Editing a minibinder against a plant glutathione transferase

The binder covers a largely helical surface of a glutathione transferase from Pentapetalae, where patches of leucine and valine lie among lysines, arginines and polar loop residues. It is a 70-residue minibinder with two helices. Every structure and outcome here is computed rather than measured, with each edit's effect inferred from a prediction of the complex.

Target sequence: MKLKIYADRMSQPSRAVLIFCKVNGIDFEEVKIDISKRQQLSHEFKEINPMGKVPAIVDGRFKLFESHAILTYLACAFRGVADHWYPADLSKRAKIQSVLDWHHSNLREGARKYVVNTALAPALGLPLNPRAAAKAEEVLLSSLSKIESFWLKGSGRFLVGSNQPSIADLSLVCEIMQLEVLDEKDRNRILGPRRKVQQWIEDTRNATRPHFNEVHQILFKVKAKLEKQRSKRAINETESSSKITLHSKI

Starting binder: RNFFDDDFDDDDDNFDARALLSFFLYELEDFGDYFPDFGDFFDPRGYRRLVRLFMRVFFGIDPSDDDFDF

The two are predicted to dock like this:
């Protein structure tokens, strides 16, 4: 039976799984789970992932969720996948797993909370939470610094000193792509000083072309809409005296 | 290089409103404590309030609860 990937392309871990399969020539069916319709919460989907989250896969009768577990499974289960994606060498494999385990509570935590507090909540006219934004920025900048100074240290082009990408590179770069929705001045402030990170993102995009850009097309459409809305809000705020405020618990 | 030059129409009428709503729902999941007026976004009432706000902000529309087929 053909591999099925249950995904929404606005989900960065969904994009990582889709790009991985496309670049490695894995034959699959993309099954759209429309988060806007709450399809991830349907009884049918929860039989695959009881947590109600994308991505998830069905490979014959085998069901799996959690994008890092999915990437690990796909790298091992399909013979056409090059070794560098998840090396058989135990030391290299363990370091890739260490980065993947670190990602959730560090890069993803910082990036997600920063995007929510600085791009998404303002887009809806919700009140700013300066403490939450500042904490999220601290975690995001610390995470990016660790990527640059530690995992990209040395002559390798990719994480853990590799000259070829692994599933960790794809997972983390797809997370950083969520920063595309930030105001350009803000994104440039965060990423501009980090030349090795910028080069690494570009190298990962190039190593997975044309699939990286194709799978990210919808994110770029969302970026454009948020930029246009942000410009409209700036004009209205100059002409208006006050805004309706929604209070946060923090 | 500009990502929009490669693959995008320049007409907002072609924009996928569902992708934008999916993005908000995906990223705001588990953030109900930051926005208590919305509650848990898994709760149908919290979901409807978010969708109504989204439609109002981005499309100038205030859908009734009976018109939700999202």
């Amino acid at each position: 039976m053909k591999l099925k990937i249950y995904a929404d392309r606005m989900s960065q871990p969904s994009r990582a799984v889709l790009i991985f399969c496309k670049v490695n020539g894995i034959d699959f069916e993309e099954v759209k789970i429309d988060i806007s319709k709450r399809q991830q919460l349907s009884h049918e989907f929860k039989e695959i992932n009881p947590m109600g989250k994308v991505p998830a896969i069905v490979d014959g009768r085998f069901k799996l969720f959690e994008s890092h577990a999915i990437l690990t499974y796909l790298a091992c289960a399909f013979r056409g996948v090059a070794d560098h994606w998840y090396p058989a060498d135990l030391s290299k494999r363990a370091k890739i797993q260490s980065v993947l385990d670190w990602h959730h509570s560090n890069l993803r935590e910082g990036a997600r909370k920063y995007v929510v507090n600085t791009a998404l909540a303002p887009a809806l006219g919700l009140p700013l939470n300066p403490r939450a934004a500042a904490k999220a920025e601290e975690v995001l900048l610390s995470s990016l610094s660790k990527i640059e100074s530690f995992w990209l240290k040395g002559s390798g082009r990719f994480l853990v000193g590799s000259n070829q990408p692994s599933i960790a590179d794809l997972s983390l770069v797809c997370e950083i792509m969520q920063l595309e929705v930030l105001d350009e001045k803000d994104r440039n402030r965060i990423l501009g000083p980090r030349r090795k990170v910028q080069q690494w993102i570009e190298d990962t995009r190039n190593a997975t072309r044309p699939h990286f850009n194709e799978v990210h097309q919808i994110l770029f459409k969302v970026k454009a809409k948020l930029e246009k809305q942000r410009s409209k809000r700036a004009i209205n705020e100059t002409e208006s005296s006050s805004k309706i405020t929604l209070h946060s618990k923090i | 290089r500009n990502f929009f030059d490669d693959d995008f129409d320049d007409d907002d009428d072609n924009f996928d409103a569902r992708a934008l709503l999916s993005f908000f729902l995906y990223e705001l999941e588990d953030f109900g404590d930051y926005f208590p007026d919305f509650g848990d976004f898994f709760d149908p009432r919290g979901y409807r309030r978010l969708v109504r706000l989204f439609m109002r902000v981005f499309f100038g529309i205030d859908p009734s609860d009976d018109d939700f087929d999202f």

Each round edits the baseline, the best design so far, and is compared with it.

Round 1. Binder Leu53, in the second helix, rests against target Leu124. Would L53I help or hurt the predicted interaction? Result: Neither, really. Ile53 reaches the same leucine, so this contact seems to accept either branching of a hydrophobic side chain. The baseline stays.

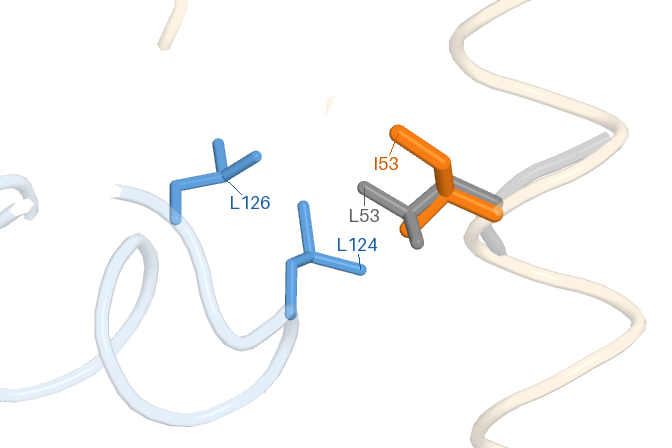
L53I near target Leu124 and Leu126, with the old side chain gray, the new one orange and target residues blue. The close-ups each come from a single predicted structure, whose polar contacts are dashed; the description keeps to bonds found in a majority of the models.

Round 2. Binder Phe41, in a loop, grazes target Arg38, and Phe54, in the second helix, grazes target Leu124. Would F41N with F54W disrupt binding? Result: Yes, predicted binding is severely disrupted, and both edits are dropped. Neither new residue keeps a lasting target contact. The pose shifts, trading away contacts with target Ser36, Val222 and Leu226. The phenylalanines may support the binder's own fold, though their roles cannot be separated here.

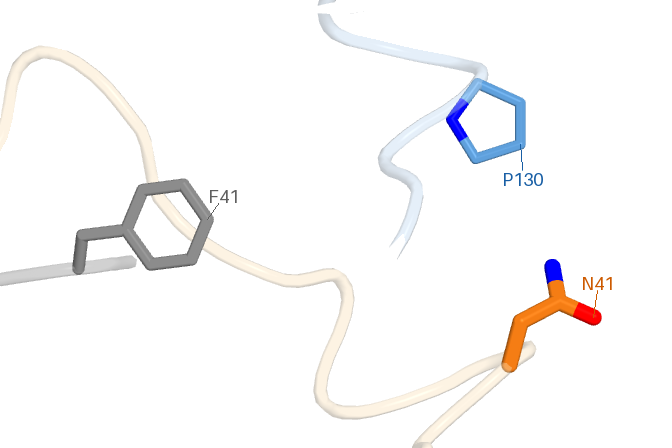
F41N near target Pro130, with the old binder laid onto the new pose.

Round 3. Binder Phe24, in the first helix, lies against target Leu120, Leu124 and Leu226. Is a colleague right to expect that F24K binds more poorly than the baseline? Result: Yes, far more poorly in the prediction, which no longer places the binder reliably. Burying a charge among leucines is probably too costly. Phe24 stays.

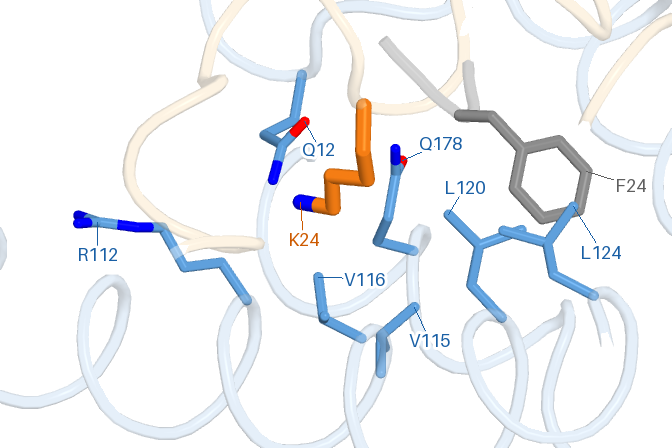
F24K with target residues including Val116, Leu120 and Leu124.

Round 4. Binder Phe58, in the second helix, meets target Lys225, Leu226 and Gln229. What is F58L likely to do to binding? Result: Likely diminish it. Leu58 keeps Gln229 and finds Leu124, but loses Lys225 and Leu226. The broader ring presumably covers this stretch of target helix better, and it is retained.

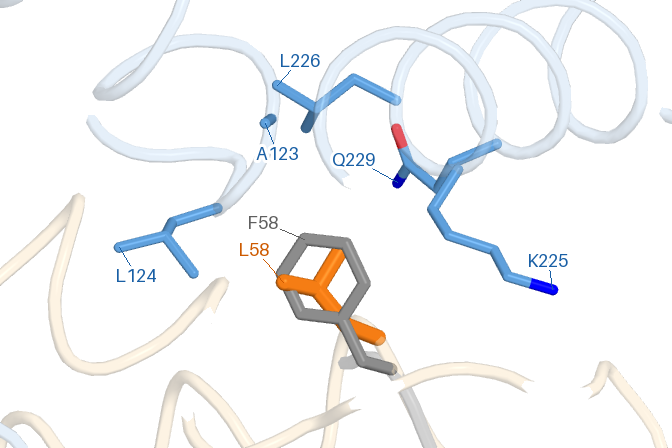
F58L with target Leu124, Lys225, Leu226 and Gln229.

Round 5. Binder Phe8, in a loop, has no lasting hold on the target, while Asp12, in the first helix, brushes target Lys225 and Lys228. Do F8L and D12E leave predicted binding better or worse? Result: Neither; it looks about equal. Leu8 stays clear, and the longer Glu12 forms a salt bridge with target Lys221. Exposed charge pairs often gain little over contact with water, which may apply here. Neither edit is kept.

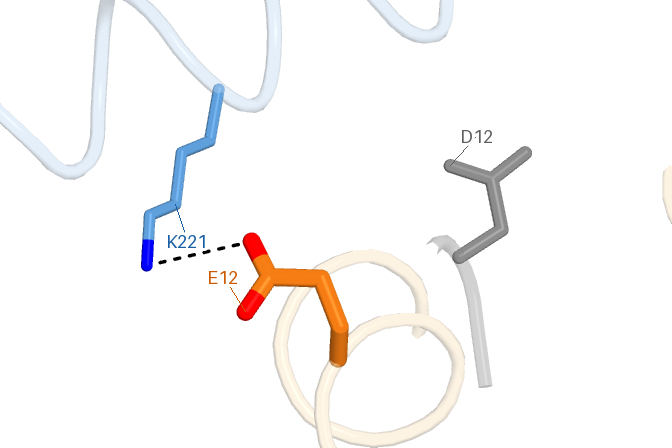
D12E near target Lys221, with the old binder laid onto the new pose.

Round 6. In the binder's first helix, Arg18 hydrogen-bonds to target Ser36 but lies against the similarly charged Lys37. Binder Phe31 touches target Arg112, Lys113 and Val116. Would R18Y with F31Q help or hurt? Result: Neither, by the prediction. Tyr18 leans on Lys37 without the repulsion or the hydrogen bond, and Gln31 only skims Arg112 and Lys113. Relief at one site might offset lost packing at the other. The baseline is unchanged.

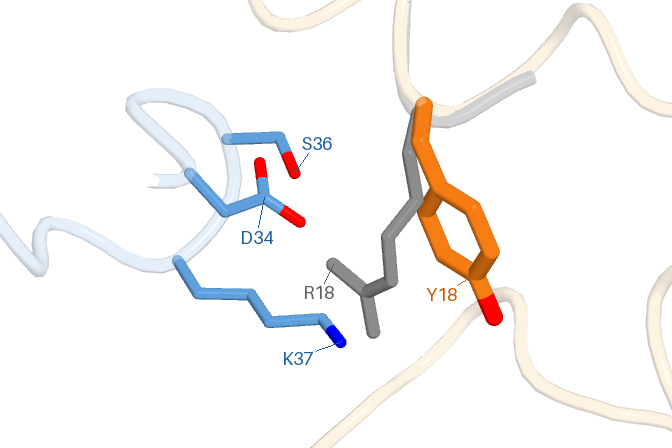
R18Y with target Asp34, Ser36 and Lys37.

Round 7. Binder Glu27, in the first helix, forms a salt bridge with target Arg112, hydrogen-bonds to Gln178 and touches Leu120. Would E27H disrupt binding? Result: No, it enhances predicted binding, and this design becomes the baseline. His27 settles against target Val116 and Leu120, the pose shifts, and binder Asp30 takes up a salt bridge with Arg112. A largely neutral ring plausibly suits these hydrophobic neighbours better than a carboxylate does, especially when another acid can serve the arginine.

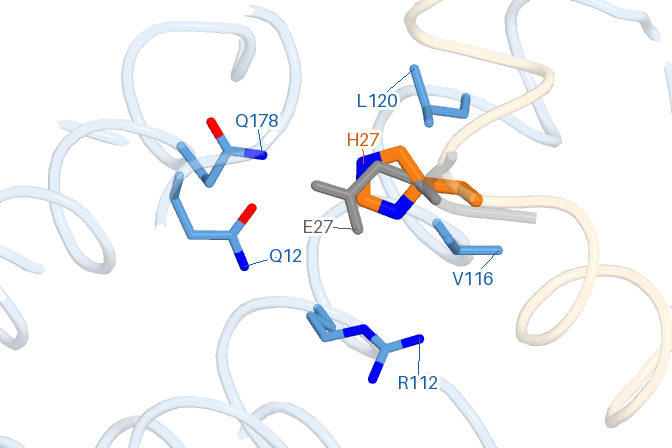
E27H with target Arg112, Val116, Leu120 and Gln178.

Round 8. Binder Arg18 still sits beside the positive target Lys37, and Pro44, in the second helix, makes glancing contact with target Arg38. Is it true that R18I with P44E binds more poorly than the baseline? Result: No, it is predicted to bind more strongly, and both edits join E27H in the baseline. Ile18 only brushes target Asp34 and Ser36, while Glu44 forms a salt bridge with Arg38. Removing a positive charge and adding a negative one probably suits this basic patch, but neither edit can be credited alone.

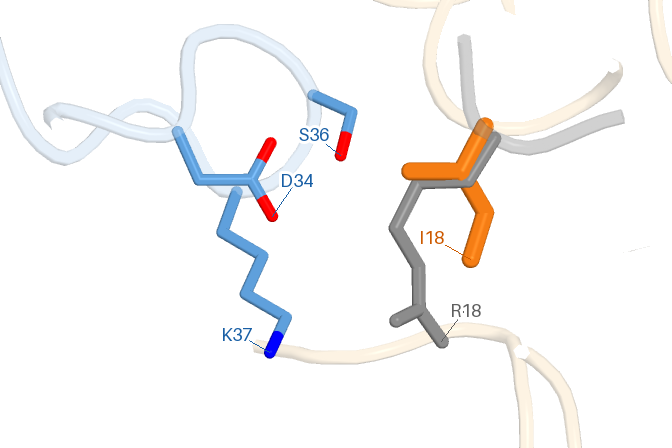
R18I with target Asp34, Ser36 and Lys37.

Round 9. Binder Asp37 lies in a loop with no persistent target contact. What is D37E likely to do to binding? Result: Likely diminish it, so Asp37 stays. Glu37 just reaches target Leu126 and Pro127. Elsewhere some packing is gained, while binder Asp13 loses its salt bridge with target Lys225 and binder Ser22 its hydrogen bond to target Asp34. The contacts do not show why so modest an edit has this effect.

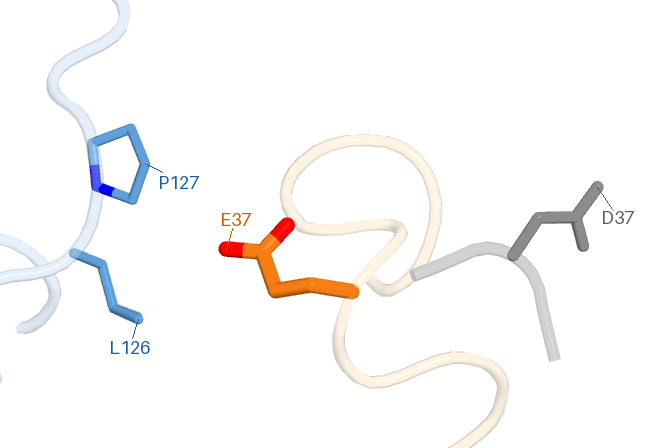
D37E near target Leu126 and Pro127, with the old binder laid onto the new pose.

Round 10. Binder Asn2 and Phe4, in the N-terminal loop, do not consistently touch the target. Do N2S and F4L leave predicted binding better or worse? Result: Neither; it looks much the same. The replacements also stay off the target, suggesting that these side chains contribute little. The baseline stands.

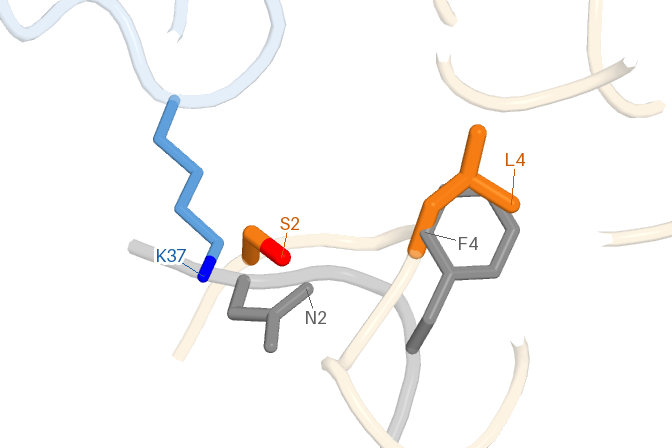
N2S and F4L with target Lys37.

Round 11. In the current baseline, binder Phe24 rests on target Leu120 and Leu124. Would F24Y help or hurt the predicted interaction? Result: Hurt, and it is dropped. Tyr24 keeps both contacts and even hydrogen-bonds to the backbone of Leu120, while binder Phe31 loses target Leu124. The new bond may not repay the cost of taking a hydroxyl out of water and fitting it among leucines.

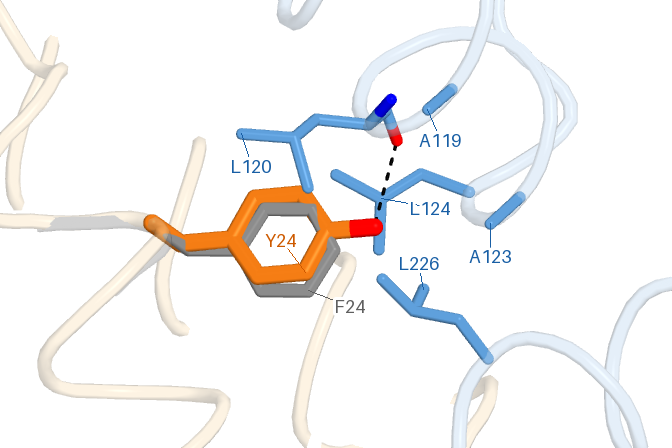
F24Y with target Leu120, Ala123, Leu124 and Leu226.

Round 12. In the binder's first helix, Asp33 grazes target Asn129. Its neighbour Tyr34 hydrogen-bonds to target Asn117 and lies across Ala121, Leu126 and Asn129. Would D33E with Y34D disrupt binding? Result: Yes, predicted binding falls sharply, and the baseline stays. Neither new residue holds on to the target. Losing the tyrosine is the likelier cause, since a short, charged aspartate cannot replace its broad ring, but the pair does not isolate that edit.

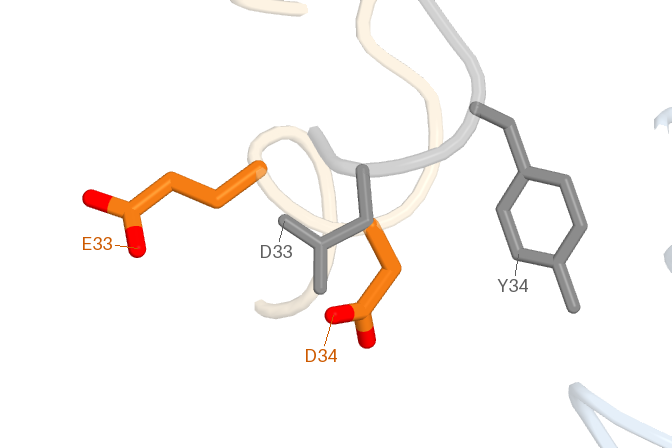
Y34D and D33E, with the old binder laid onto the new pose and no target residue near enough to draw.

Round 13. In the binder's first helix, Leu20 touches target Val222, Lys225 and Leu226, and Phe24 touches target Leu120 and Leu124. Is a colleague right to expect poorer binding from L20I with F24I? Result: No, predicted binding is comparable, and the baseline remains. Both isoleucines keep their predecessors' partners. Set beside the lysine and tyrosine results, this suggests that position 24 needs a nonpolar side chain more than an aromatic one.

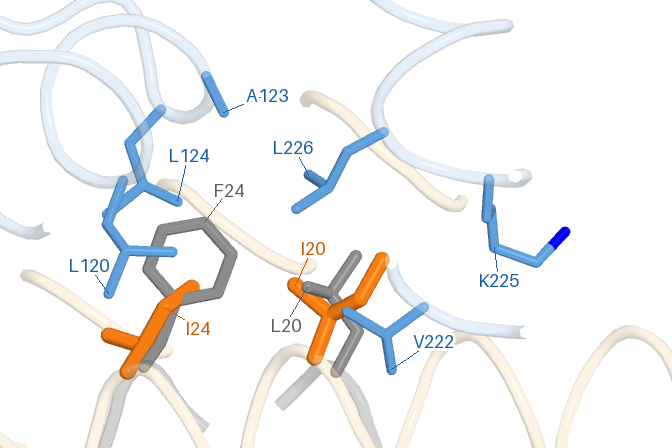
L20I and F24I with target Leu120, Leu124, Val222, Lys225 and Leu226.

Round 14. Binder Leu25, in the first helix, lies against target Ser36, and binder Asp33 skims target Asn129. What are L25I and D33E likely to do to binding? Result: Likely diminish it, so neither is kept. Ile25 adds target Ile35 to its partners, but Glu33 makes no lasting contact, and binder Ser22 and His27 lose target Asp34 and Arg112 respectively. Either edit could be responsible. The milder loss than in round 12, which shares D33E, supports an important role for binder Tyr34.

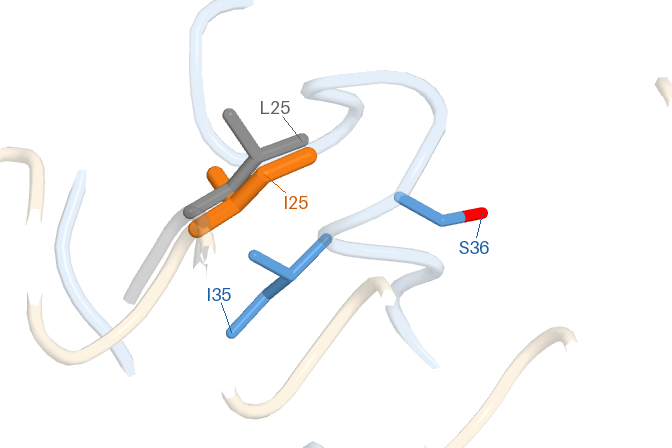
L25I with target Ile35 and Ser36.

Round 15. Binder Asp16, in the first helix, touches target Lys221, and binder Phe24 sits on target Leu120 and Leu124. Do D16E and F24Y leave predicted binding better or worse? Result: Worse, and both are dropped. Glu16 keeps Lys221, and Tyr24 again hydrogen-bonds to the Leu120 backbone, while binder Asp13 and Leu20 lose target Lys225. Since F24Y alone also lowers predicted binding, it probably explains the loss, and D16E does not rescue it.

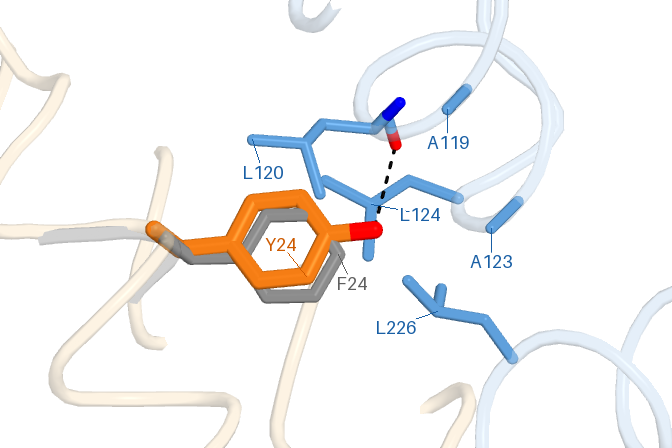
F24Y with target Leu120, Ala123, Leu124 and Leu226.

The best design overall comes from round 8. It carries R18I, E27H and P44E, and is predicted to bind far better than the start, with a confidently modelled interface.

Final binder: RNFFDDDFDDDDDNFDAIALLSFFLYHLEDFGDYFPDFGDFFDERGYRRLVRLFMRVFFGIDPSDDDFDF

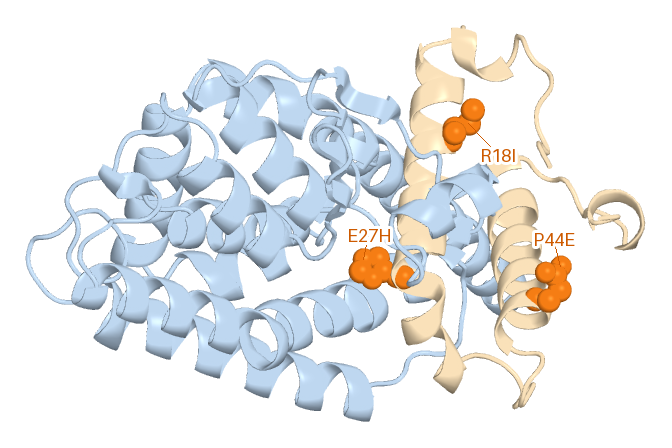
The whole final complex, with the target pale blue, the binder pale orange and side chains that differ from the start as orange spheres.

What does this target want from a binder? The predictions favor a hydrophobic face over target Val116, Leu120, Leu124 and Leu126, supplied by binder Phe23, Phe24, His27, Phe31 and Leu53, with Leu20 covering target Val222 and Leu226. Isoleucine is tolerated at 53, and at 20 and 24 together. They favor histidine over glutamate at 27, phenylalanine over leucine at 58, and keeping Tyr34 for its packing and hydrogen bond. Binder Ser22 and Tyr26 supply further hydrogen bonds in the model, though neither is tested.

Around that face, the predictions favor acids opposite the target's basic residues: binder Asp13 at Lys225, Asp30 at Arg112, and Glu44 at Arg38, the last together with an uncharged residue at 18. They argue against a charge or hydroxyl at 24, against lengthening Asp37, and against replacing Phe41 and Phe54 together merely because they make little target contact. An added salt bridge or hydrogen bond does not by itself promise better predicted binding.